# Minibinder design review: a GST N-terminal domain-containing protein

A tryptophan in a loop, flanked by an arginine and a proline, marks the binding site on this GST N-terminal domain-containing protein from Alphaproteobacteria.

Target sequence: MRLLASLTSPYARKLRVIVHELGLPVELVDTAPLDDGAELLAANPLGKVPALLRDGLPALVDSPVIARYLLSLSPGQTLLPPDGEAHWQALQGEAIVDGILDAAIIMRFNALQGVTSGLWIDRQRAAIARALAVLAERVGETVDYPALCTVIACEYLDLRWPDIAWRDHAALADLHARLAERPSLAATRPPV

Starting minibinder: FKKSREEIKEVLAPMDEMSDAEARQQLAKVVGAETANAIMDLYNKHPRIRALGRKEWLTRLVLD

Predicted structure:
Amino acid sequence: MRLLASLTSPYARKLRVIVHELGLPVELVDTAPLDDGAELLAANPLGKVPALLRDGLPALVDSPVIARYLLSLSPGQTLLPPDGEAHWQALQGEAIVDGILDAAIIMRFNALQGVTSGLWIDRQRAAIARALAVLAERVGETVDYPALCTVIACEYLDLRWPDIAWRDHAALADLHARLAERPSLAATRPPV
Amino acid sequence: FKKSREEIKEVLAPMDEMSDAEARQQLAKVVGAETANAIMDLYNKHPRIRALGRKEWLTRLVLD
Repeated sequence: MRLLASLTSPYARKLRVIVHELGLPVELVDTAPLDDGAELLAANPLGKVPALLRDGLPALVDSPVIARYLLSLSPGQTLLPPDGEAHWQALQGEAIVDGILDAAIIMRFNALQGVTSGLWIDRQRAAIARALAVLAERVGETVDYPALCTVIACEYLDLRWPDIAWRDHAALADLHARLAERPSLAATRPPV
Repeated sequence: FKKSREEIKEVLAPMDEMSDAEARQQLAKVVGAETANAIMDLYNKHPRIRALGRKEWLTRLVLD
């Protein structure tokens, strides 16, 4: 299997972390989504990374779909509870993380069009602030998929929007301190 | 942008050695004057962004 991803994509990083944690035979293909390459557009009509290319099967797109597929390849995995309320809460944690990532990306591409302030940008920053507070309340002691996603979101904010002070939440700072040197997170950290 | 990644890297390379006015003119080569001013206003507003330096932050914003 081949994962079309950029080294700075936080959505792709969620999947690269799963691949590392489970020892899955997935090759990373360094892909710049803004180049609109034919292989990416054939796999994902939305032109976004990540996209998972599978041998003899259709490509899978969107990081939540790909994540569940990859986790299903390891039945003994402990990253995502298989059912029950714990399953839904783990998915909720991922969805909140993805919302932070979406907002950060909206802010980036608006900035590249000269829009760095105003109502819509303020809404993105406010949403990130509220979502970080919710993630801080959700921090537990278990190293699971939503905890890994939370660290990915925090480190993505360090990459793109270092003015967003997620470390002011002690629970997020403590989570990051516990997990930052974990091999899957260290190996997938965006290049500076 | 109309410029290649390599051309953009060349534009951004001297950014940390420039004045604010020079950096705005240099960035304008990539994004245009109005956008360059908006981006540099944001850079100057936030001490944690300034701590990265112009070259590092603009590379992250524009190229990656």

All structures here are computed, and each mutation's effect is inferred from a prediction, not measured.

The binder has 64 residues; T8, L34 and all residues numbered above 100 belong to the target. Binder helix 3 lies along A111 to T116 and reaches the tryptophan, W161. Helix 4 covers P162 and D163, while helix 5 and the tail meet T8, R108 and D158 to R160. Each variant is made from and compared with the reference, the best design so far.

## Helix 3 and the tail

The first variant combines L42T, where the helix 3 leucine rests against T116 and W161, with V62W, where the helix 5 valine only grazes R108 and L112. Carrying both, the design is probably a weaker binder than the reference. T42 hydrogen-bonds to T116 but leaves W161, and W62 lies against L112. Lost nonpolar cover on W161 may outweigh the gains.

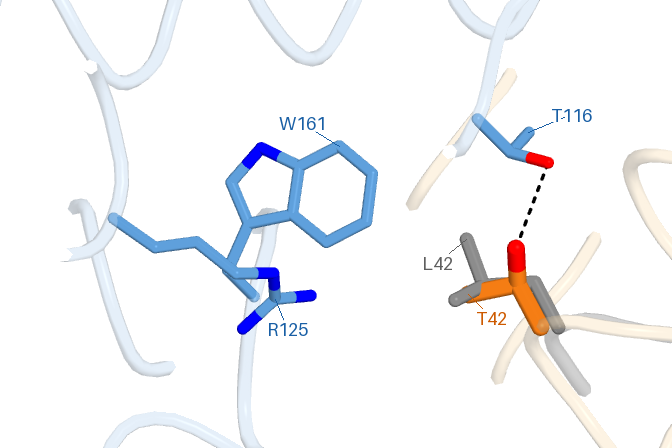
L42T beside target T116, R125 and W161, with the old side chain gray, the new one orange and target residues blue. Here and below, any dashes link polar atoms that lie close in one sampled model; the text goes by what most predictions agree on, which may be fewer bonds.

V62W returns with T35N, replacing a helix 3 threonine that touches G114. The pair is predicted to weaken binding, although N35 hydrogen-bonds to the Q113 backbone and W62 again meets L112. The bulky tryptophan shared by both variants is a plausible cause, but it is never tested alone.

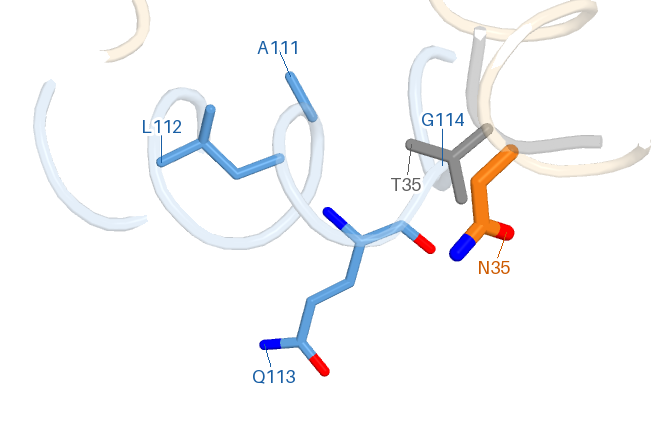
T35N beside target A111, L112, Q113 and G114.

## Around target P162 and D163

H46R changes a loop histidine lying against D163. W57F changes a helix 5 tryptophan that touches P162 and hydrogen-bonds to the R160 backbone. Following these mutations, the binder is expected to bind more tightly, and it becomes the reference. R46 forms a salt bridge with D163, despite the nearby positive charge of R125. F57 gives up the hydrogen bond but stays on P162. The new charge pair is the likeliest benefit, though either mutation could contribute.

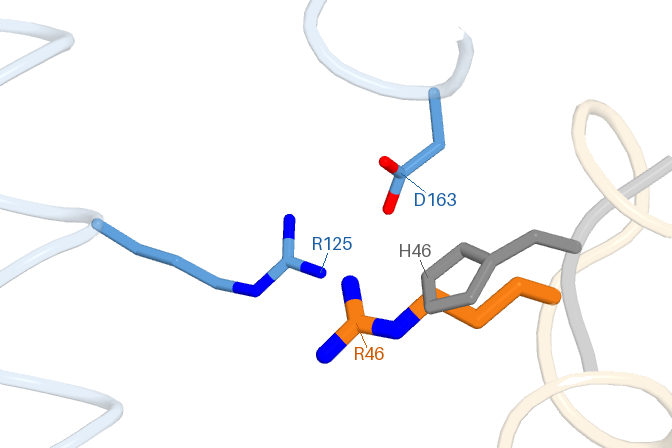
H46R beside target R125 and D163.

## Helices 3 and 5 around target W161

L61F enlarges a helix 5 leucine that touches A111 and W161, and D64N neutralizes the terminal aspartate, which pairs with R108 and R160. With these, the design is probably a much weaker binder than the reference. F61 keeps the leucine's contacts, but N64 has hydrogen bonds in place of salt bridges, and helix 3 loses contacts with A111 and T116. The larger ring may nudge that helix aside.

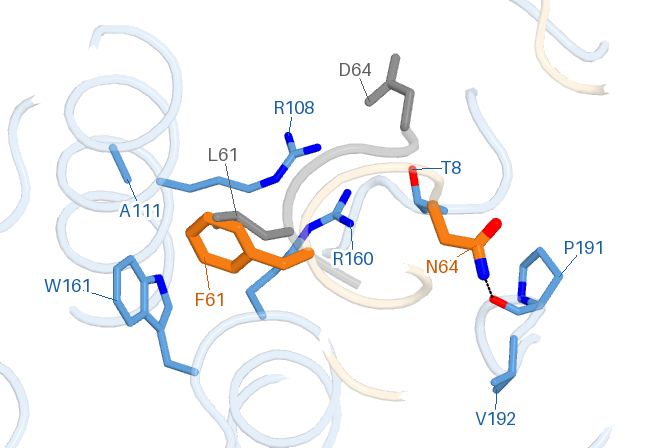
L61F and D64N among target T8, R108, A111, R160, W161, P191 and V192.

L42I reshapes the leucine on T116 and W161, while R60N shortens a helix 5 arginine that lies along L159 and hydrogen-bonds to the D158 backbone. Together they greatly weaken predicted binding. I42 no longer touches W161, and N60 loses the bond to D158. Both replacements may lack the necessary reach.

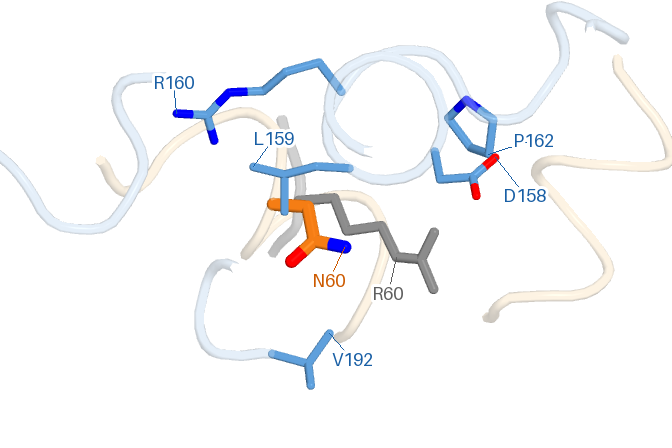
R60N beside target D158, L159, R160, P162 and V192.

R60K alters the same arginine, and T35V removes the hydroxyl from a threonine now touching L112 and G114. After these changes, the binder is expected to bind less tightly. K60 retains the arginine's contacts and V35 adds Q113, so the contacts do not explain the decline.

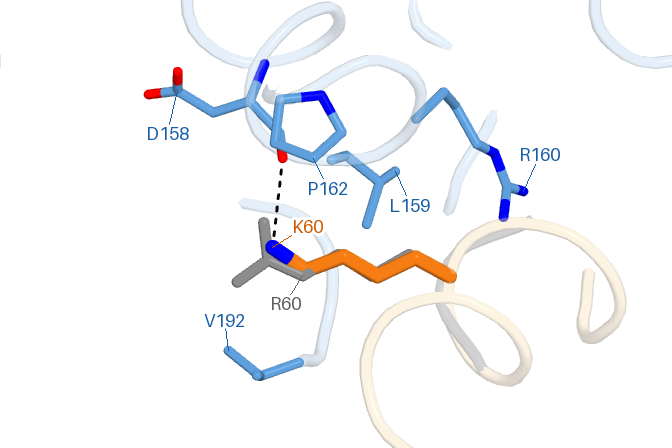
R60K beside target D158, L159, R160, P162 and V192.

## Helix 4 and the loop before it

A38G strips the methyl from a helix 3 alanine resting on G114, and R46H returns the salt-bridging arginine to histidine. Carrying this pair, the design probably binds far more weakly. G38 keeps a backbone hydrogen bond to T116 but leaves G114, and H46 touches D163 without a salt bridge. This fits a role for the charge pair, although glycine may also loosen the helix.

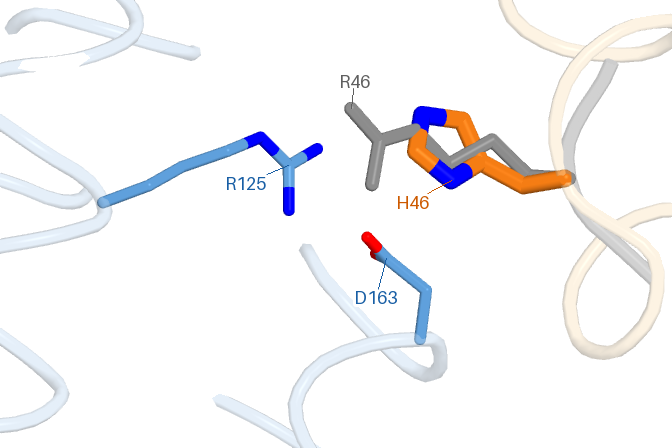
R46H beside target R125 and D163.

F1Q replaces the N-terminal phenylalanine, which leans on L112, and L52V trims a helix 4 leucine on P162. These mutations strengthen modelled binding and join H46R and W57F in the reference. Q1 makes no lasting target contact, V52 still meets P162, and R46 now nestles against D163 as well as pairing with it. The smaller valine may let this region settle, but its effect cannot be separated from that of F1Q.

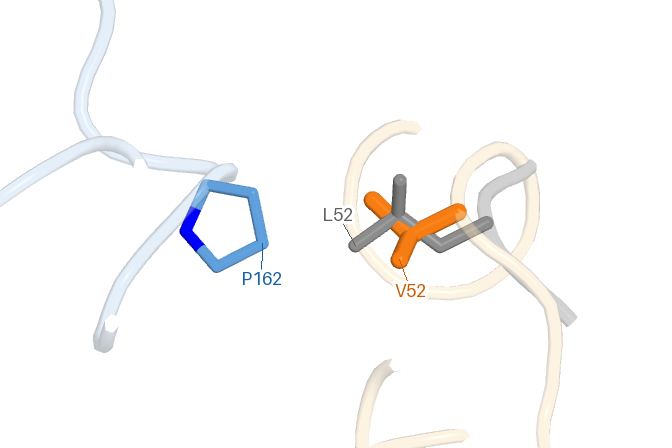
L52V beside target P162.

## Helix 5 along target D158 to R160

F57Y adds a hydroxyl to the ring on P162, and V62E puts an acid where valine bonds to R108 through its backbone. Following both, the binder is predicted to hold the target far less tightly. E62 gains a salt bridge with R160 and a hydrogen bond to T8, and Y57 stays on P162. However, binder T35, I39 and L61 lose L112, A111 and W161, respectively. The polar gains seem to come at the expense of more valuable nonpolar packing.

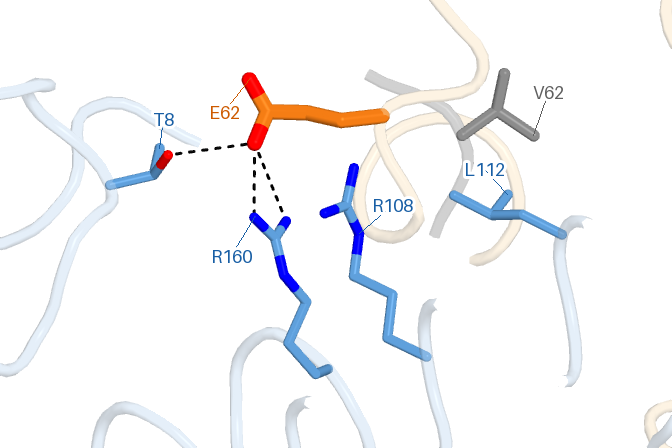
V62E among target T8, R108, L112 and R160.

I39N makes the helix 3 contact with A111 polar, R60E reverses the charge beside D158, and L61W enlarges the leucine on R108 and W161. With all three, the design is probably a far weaker binder. The prediction finds no reliable placement for it, so new contacts cannot be read. Lost hydrophobic contact, charge repulsion and crowding are all plausible.

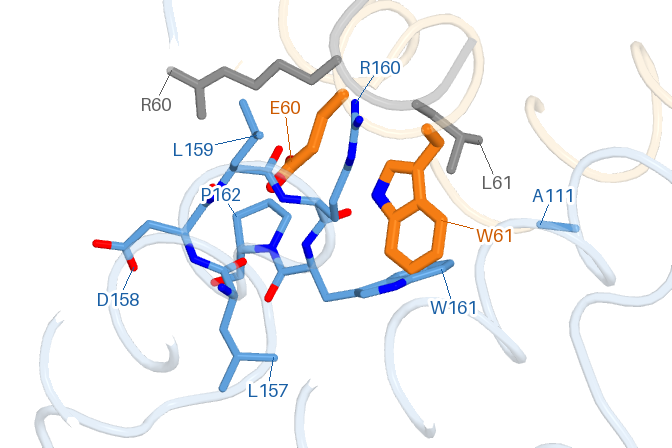
L61W and R60E, with the variant laid onto the reference's pose, beside target A111 and L157 to P162.

The next variant combines A38S at the alanine on G114, I49H at a helix 4 isoleucine on D163, and R60Y at the arginine along L159. This set sharply weakens computed binding. The binder's position is again uncertain. Adding polarity at two nonpolar contacts could be responsible, as could losing the arginine.

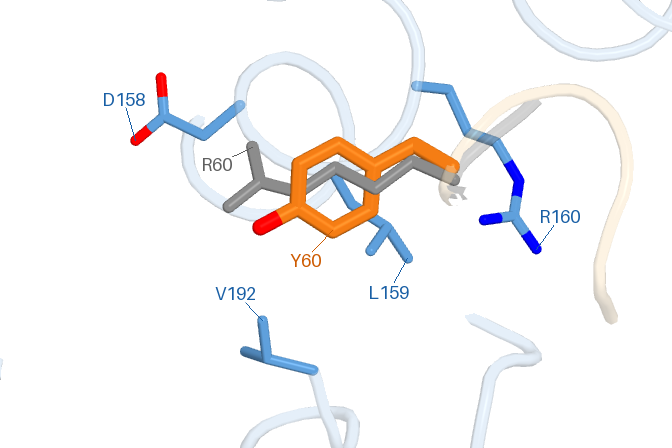
R60Y beside target D158, L159, R160 and V192.

## The acidic patch and the C-terminus

R46K and R48K swap the arginines paired with D163 and D168 for lysines, and I49P replaces the isoleucine on D163. After these mutations, the binder is expected to bind far less tightly. No dependable arrangement of the complex emerges. Since the charges are preserved, proline disrupting helix 4 is a reasonable suspect, though lysine may also pair less well.

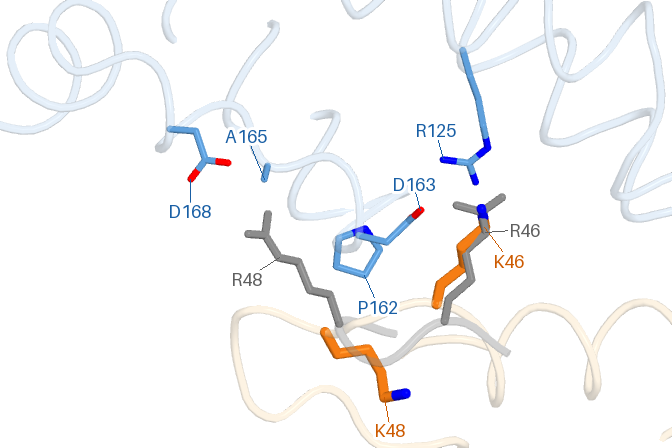
R46K and R48K near target R125, P162, D163, A165 and D168.

P47I replaces a proline at the start of helix 4 that has no regular target contact. D64H replaces the terminal aspartate, which now pairs with R108 and bonds through its backbone to T8. Carrying both, the design is probably a weaker binder than the reference. I47 stays out of the interface, and H64 makes backbone hydrogen bonds to T8 and R160 but no salt bridge. The cost may lie in removing a proline that shapes the turn beside R46.

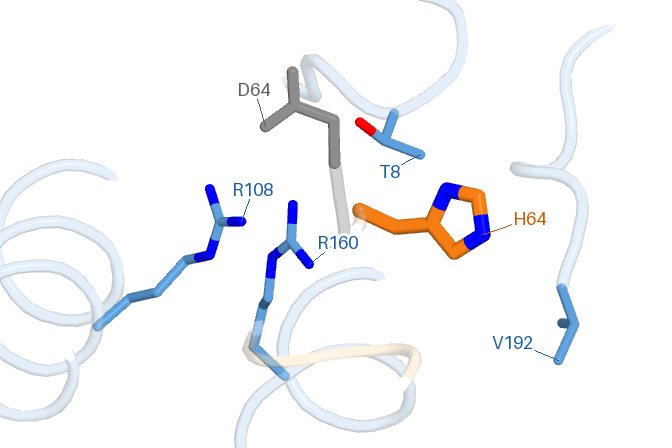
D64H among target T8, R108, R160 and V192.

A38T enlarges the alanine on G114, R46A truncates the partner of D163, and L61M replaces the leucine on R108 and W161. The combination is predicted to weaken binding greatly. T38 touches G114 and T116 and M61 keeps W161, but A46 falls out of contact and binder I39 leaves A111. The missing salt bridge is again a likely contributor.

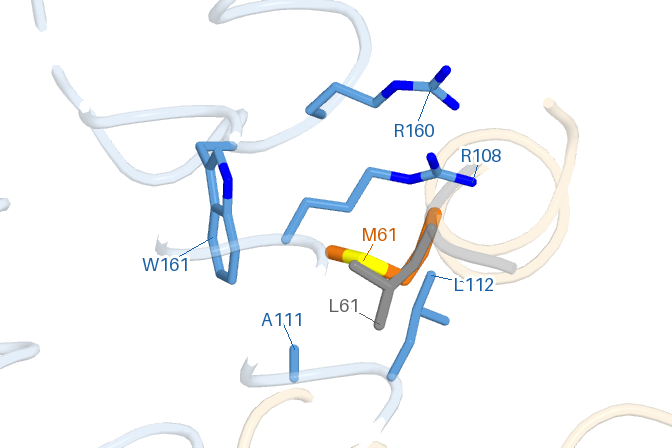
L61M among target R108, A111, L112, R160 and W161.

R46K and R60E now appear together, changing the arginines that meet D163 and the D158 backbone. Following them, the binder is expected to bind much less tightly. It cannot be placed on the target with confidence. Glutamate near the acidic D158 is a plausible liability, but R46K is not cleared.

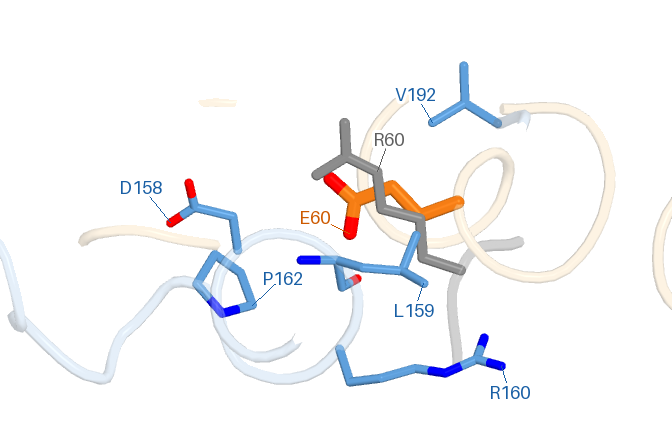
R60E, with the variant laid onto the reference's pose, beside target D158, L159, R160, P162 and V192.

## The rim of the interface

K45N changes a helix 3 lysine that just brushes S117, R48G removes the side chain that touches D163 and pairs with D168, and V62M replaces the valine whose backbone bonds to R108. With these mutations, the design probably binds about as well as the reference, which is retained. N45 has no persistent partner, G48 only skims P162 and D163, and M62 only skims R108 and L112. The salt bridge to D168 appears dispensable.

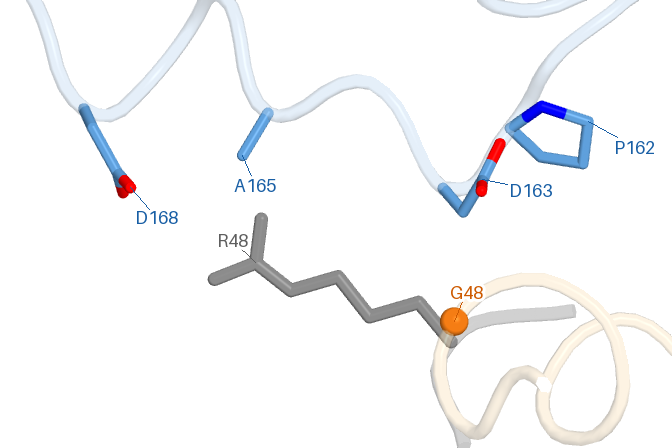
R48G beside target P162, D163, A165 and D168.

T35Q lengthens the residue on L112 and G114, and I49Y puts an aromatic ring where isoleucine meets D163. The pair strongly weakens predicted binding. Q35 adds Q113, while Y49 hydrogen-bonds to R125 and D163 and presses against W161 and P162. Meanwhile binder F57 loses P162 and R48 loses D168, suggesting that the tyrosine makes room by displacing its neighbors.

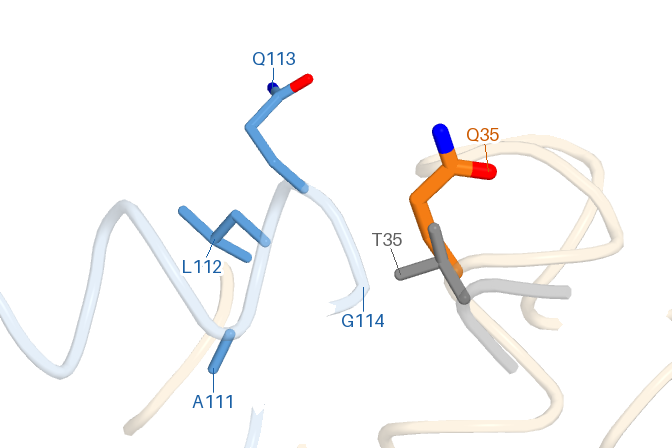
T35Q beside target A111, L112, Q113 and G114.

E6K in helix 1 and E56K in helix 5 reverse two charges that make no sustained target contact, and D64H again replaces the aspartate paired with R108. Following all three, the binder is predicted to bind more tightly and becomes the reference. H64 rests against T8 and V192, with backbone hydrogen bonds to T8 and R160, and binder R60 trades the D158 backbone for that of V192. Neither lysine engages the target.

Because D64H fares worse alongside P47I on the same reference, the accompanying mutations evidently matter. Added positive charge may suit the site's acidic residues at a distance, but direct contacts cannot confirm this.

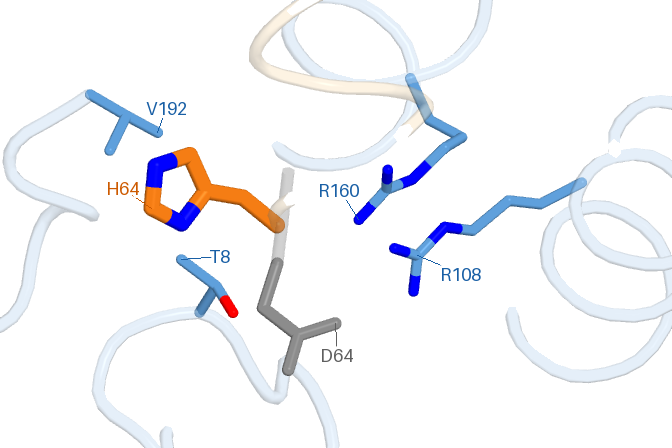
D64H among target T8, R108, R160 and V192.

## The whole interface

This last variant is the best design overall, carrying F1Q, E6K, H46R, L52V, E56K, W57F and D64H. Its interface is modelled with confidence, and its predicted binding is far better than that of the start.

Final sequence: QKKSRKEIKEVLAPMDEMSDAEARQQLAKVVGAETANAIMDLYNKRPRIRAVGRKKFLTRLVLH

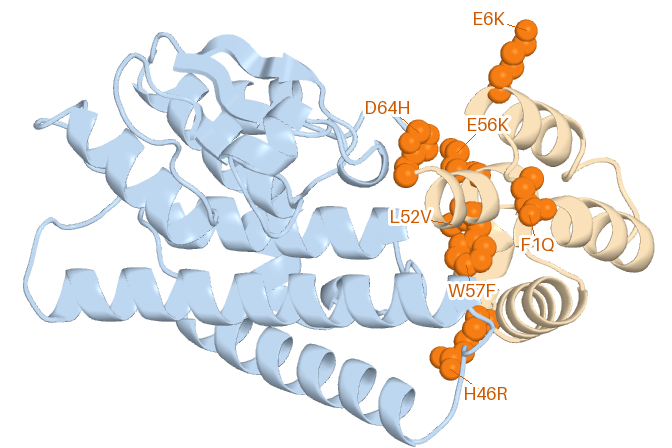
The whole final complex, with the target pale blue, the binder pale orange and side chains that differ from the start as orange spheres.

The predictions favor modestly sized nonpolar side chains at the center of the site: binder L42 and L61 on W161, F57 on W161 and P162, and I49 and V52 on P162. Along helix 3, they favor T35, A38 and I39 against the target stretch from A111 to G114. They also favor arginine at binder position 46, to pair with D163, and at 60, to lie along L159 and reach the target backbone. Histidine suits position 64 when accompanied by lysines at 6 and 56, while positions 45 and 48 appear tolerant. Every variant carries several mutations, so these individual preferences remain inferences.

The predictions disfavor variants that replace R46 or R60, put aromatic rings at 49, 61 or 62, or risk the fold with glycine at 38 or proline at 49. They also argue against adding hydrogen bonds or salt bridges at the cost of nonpolar packing on target A111, W161 and P162.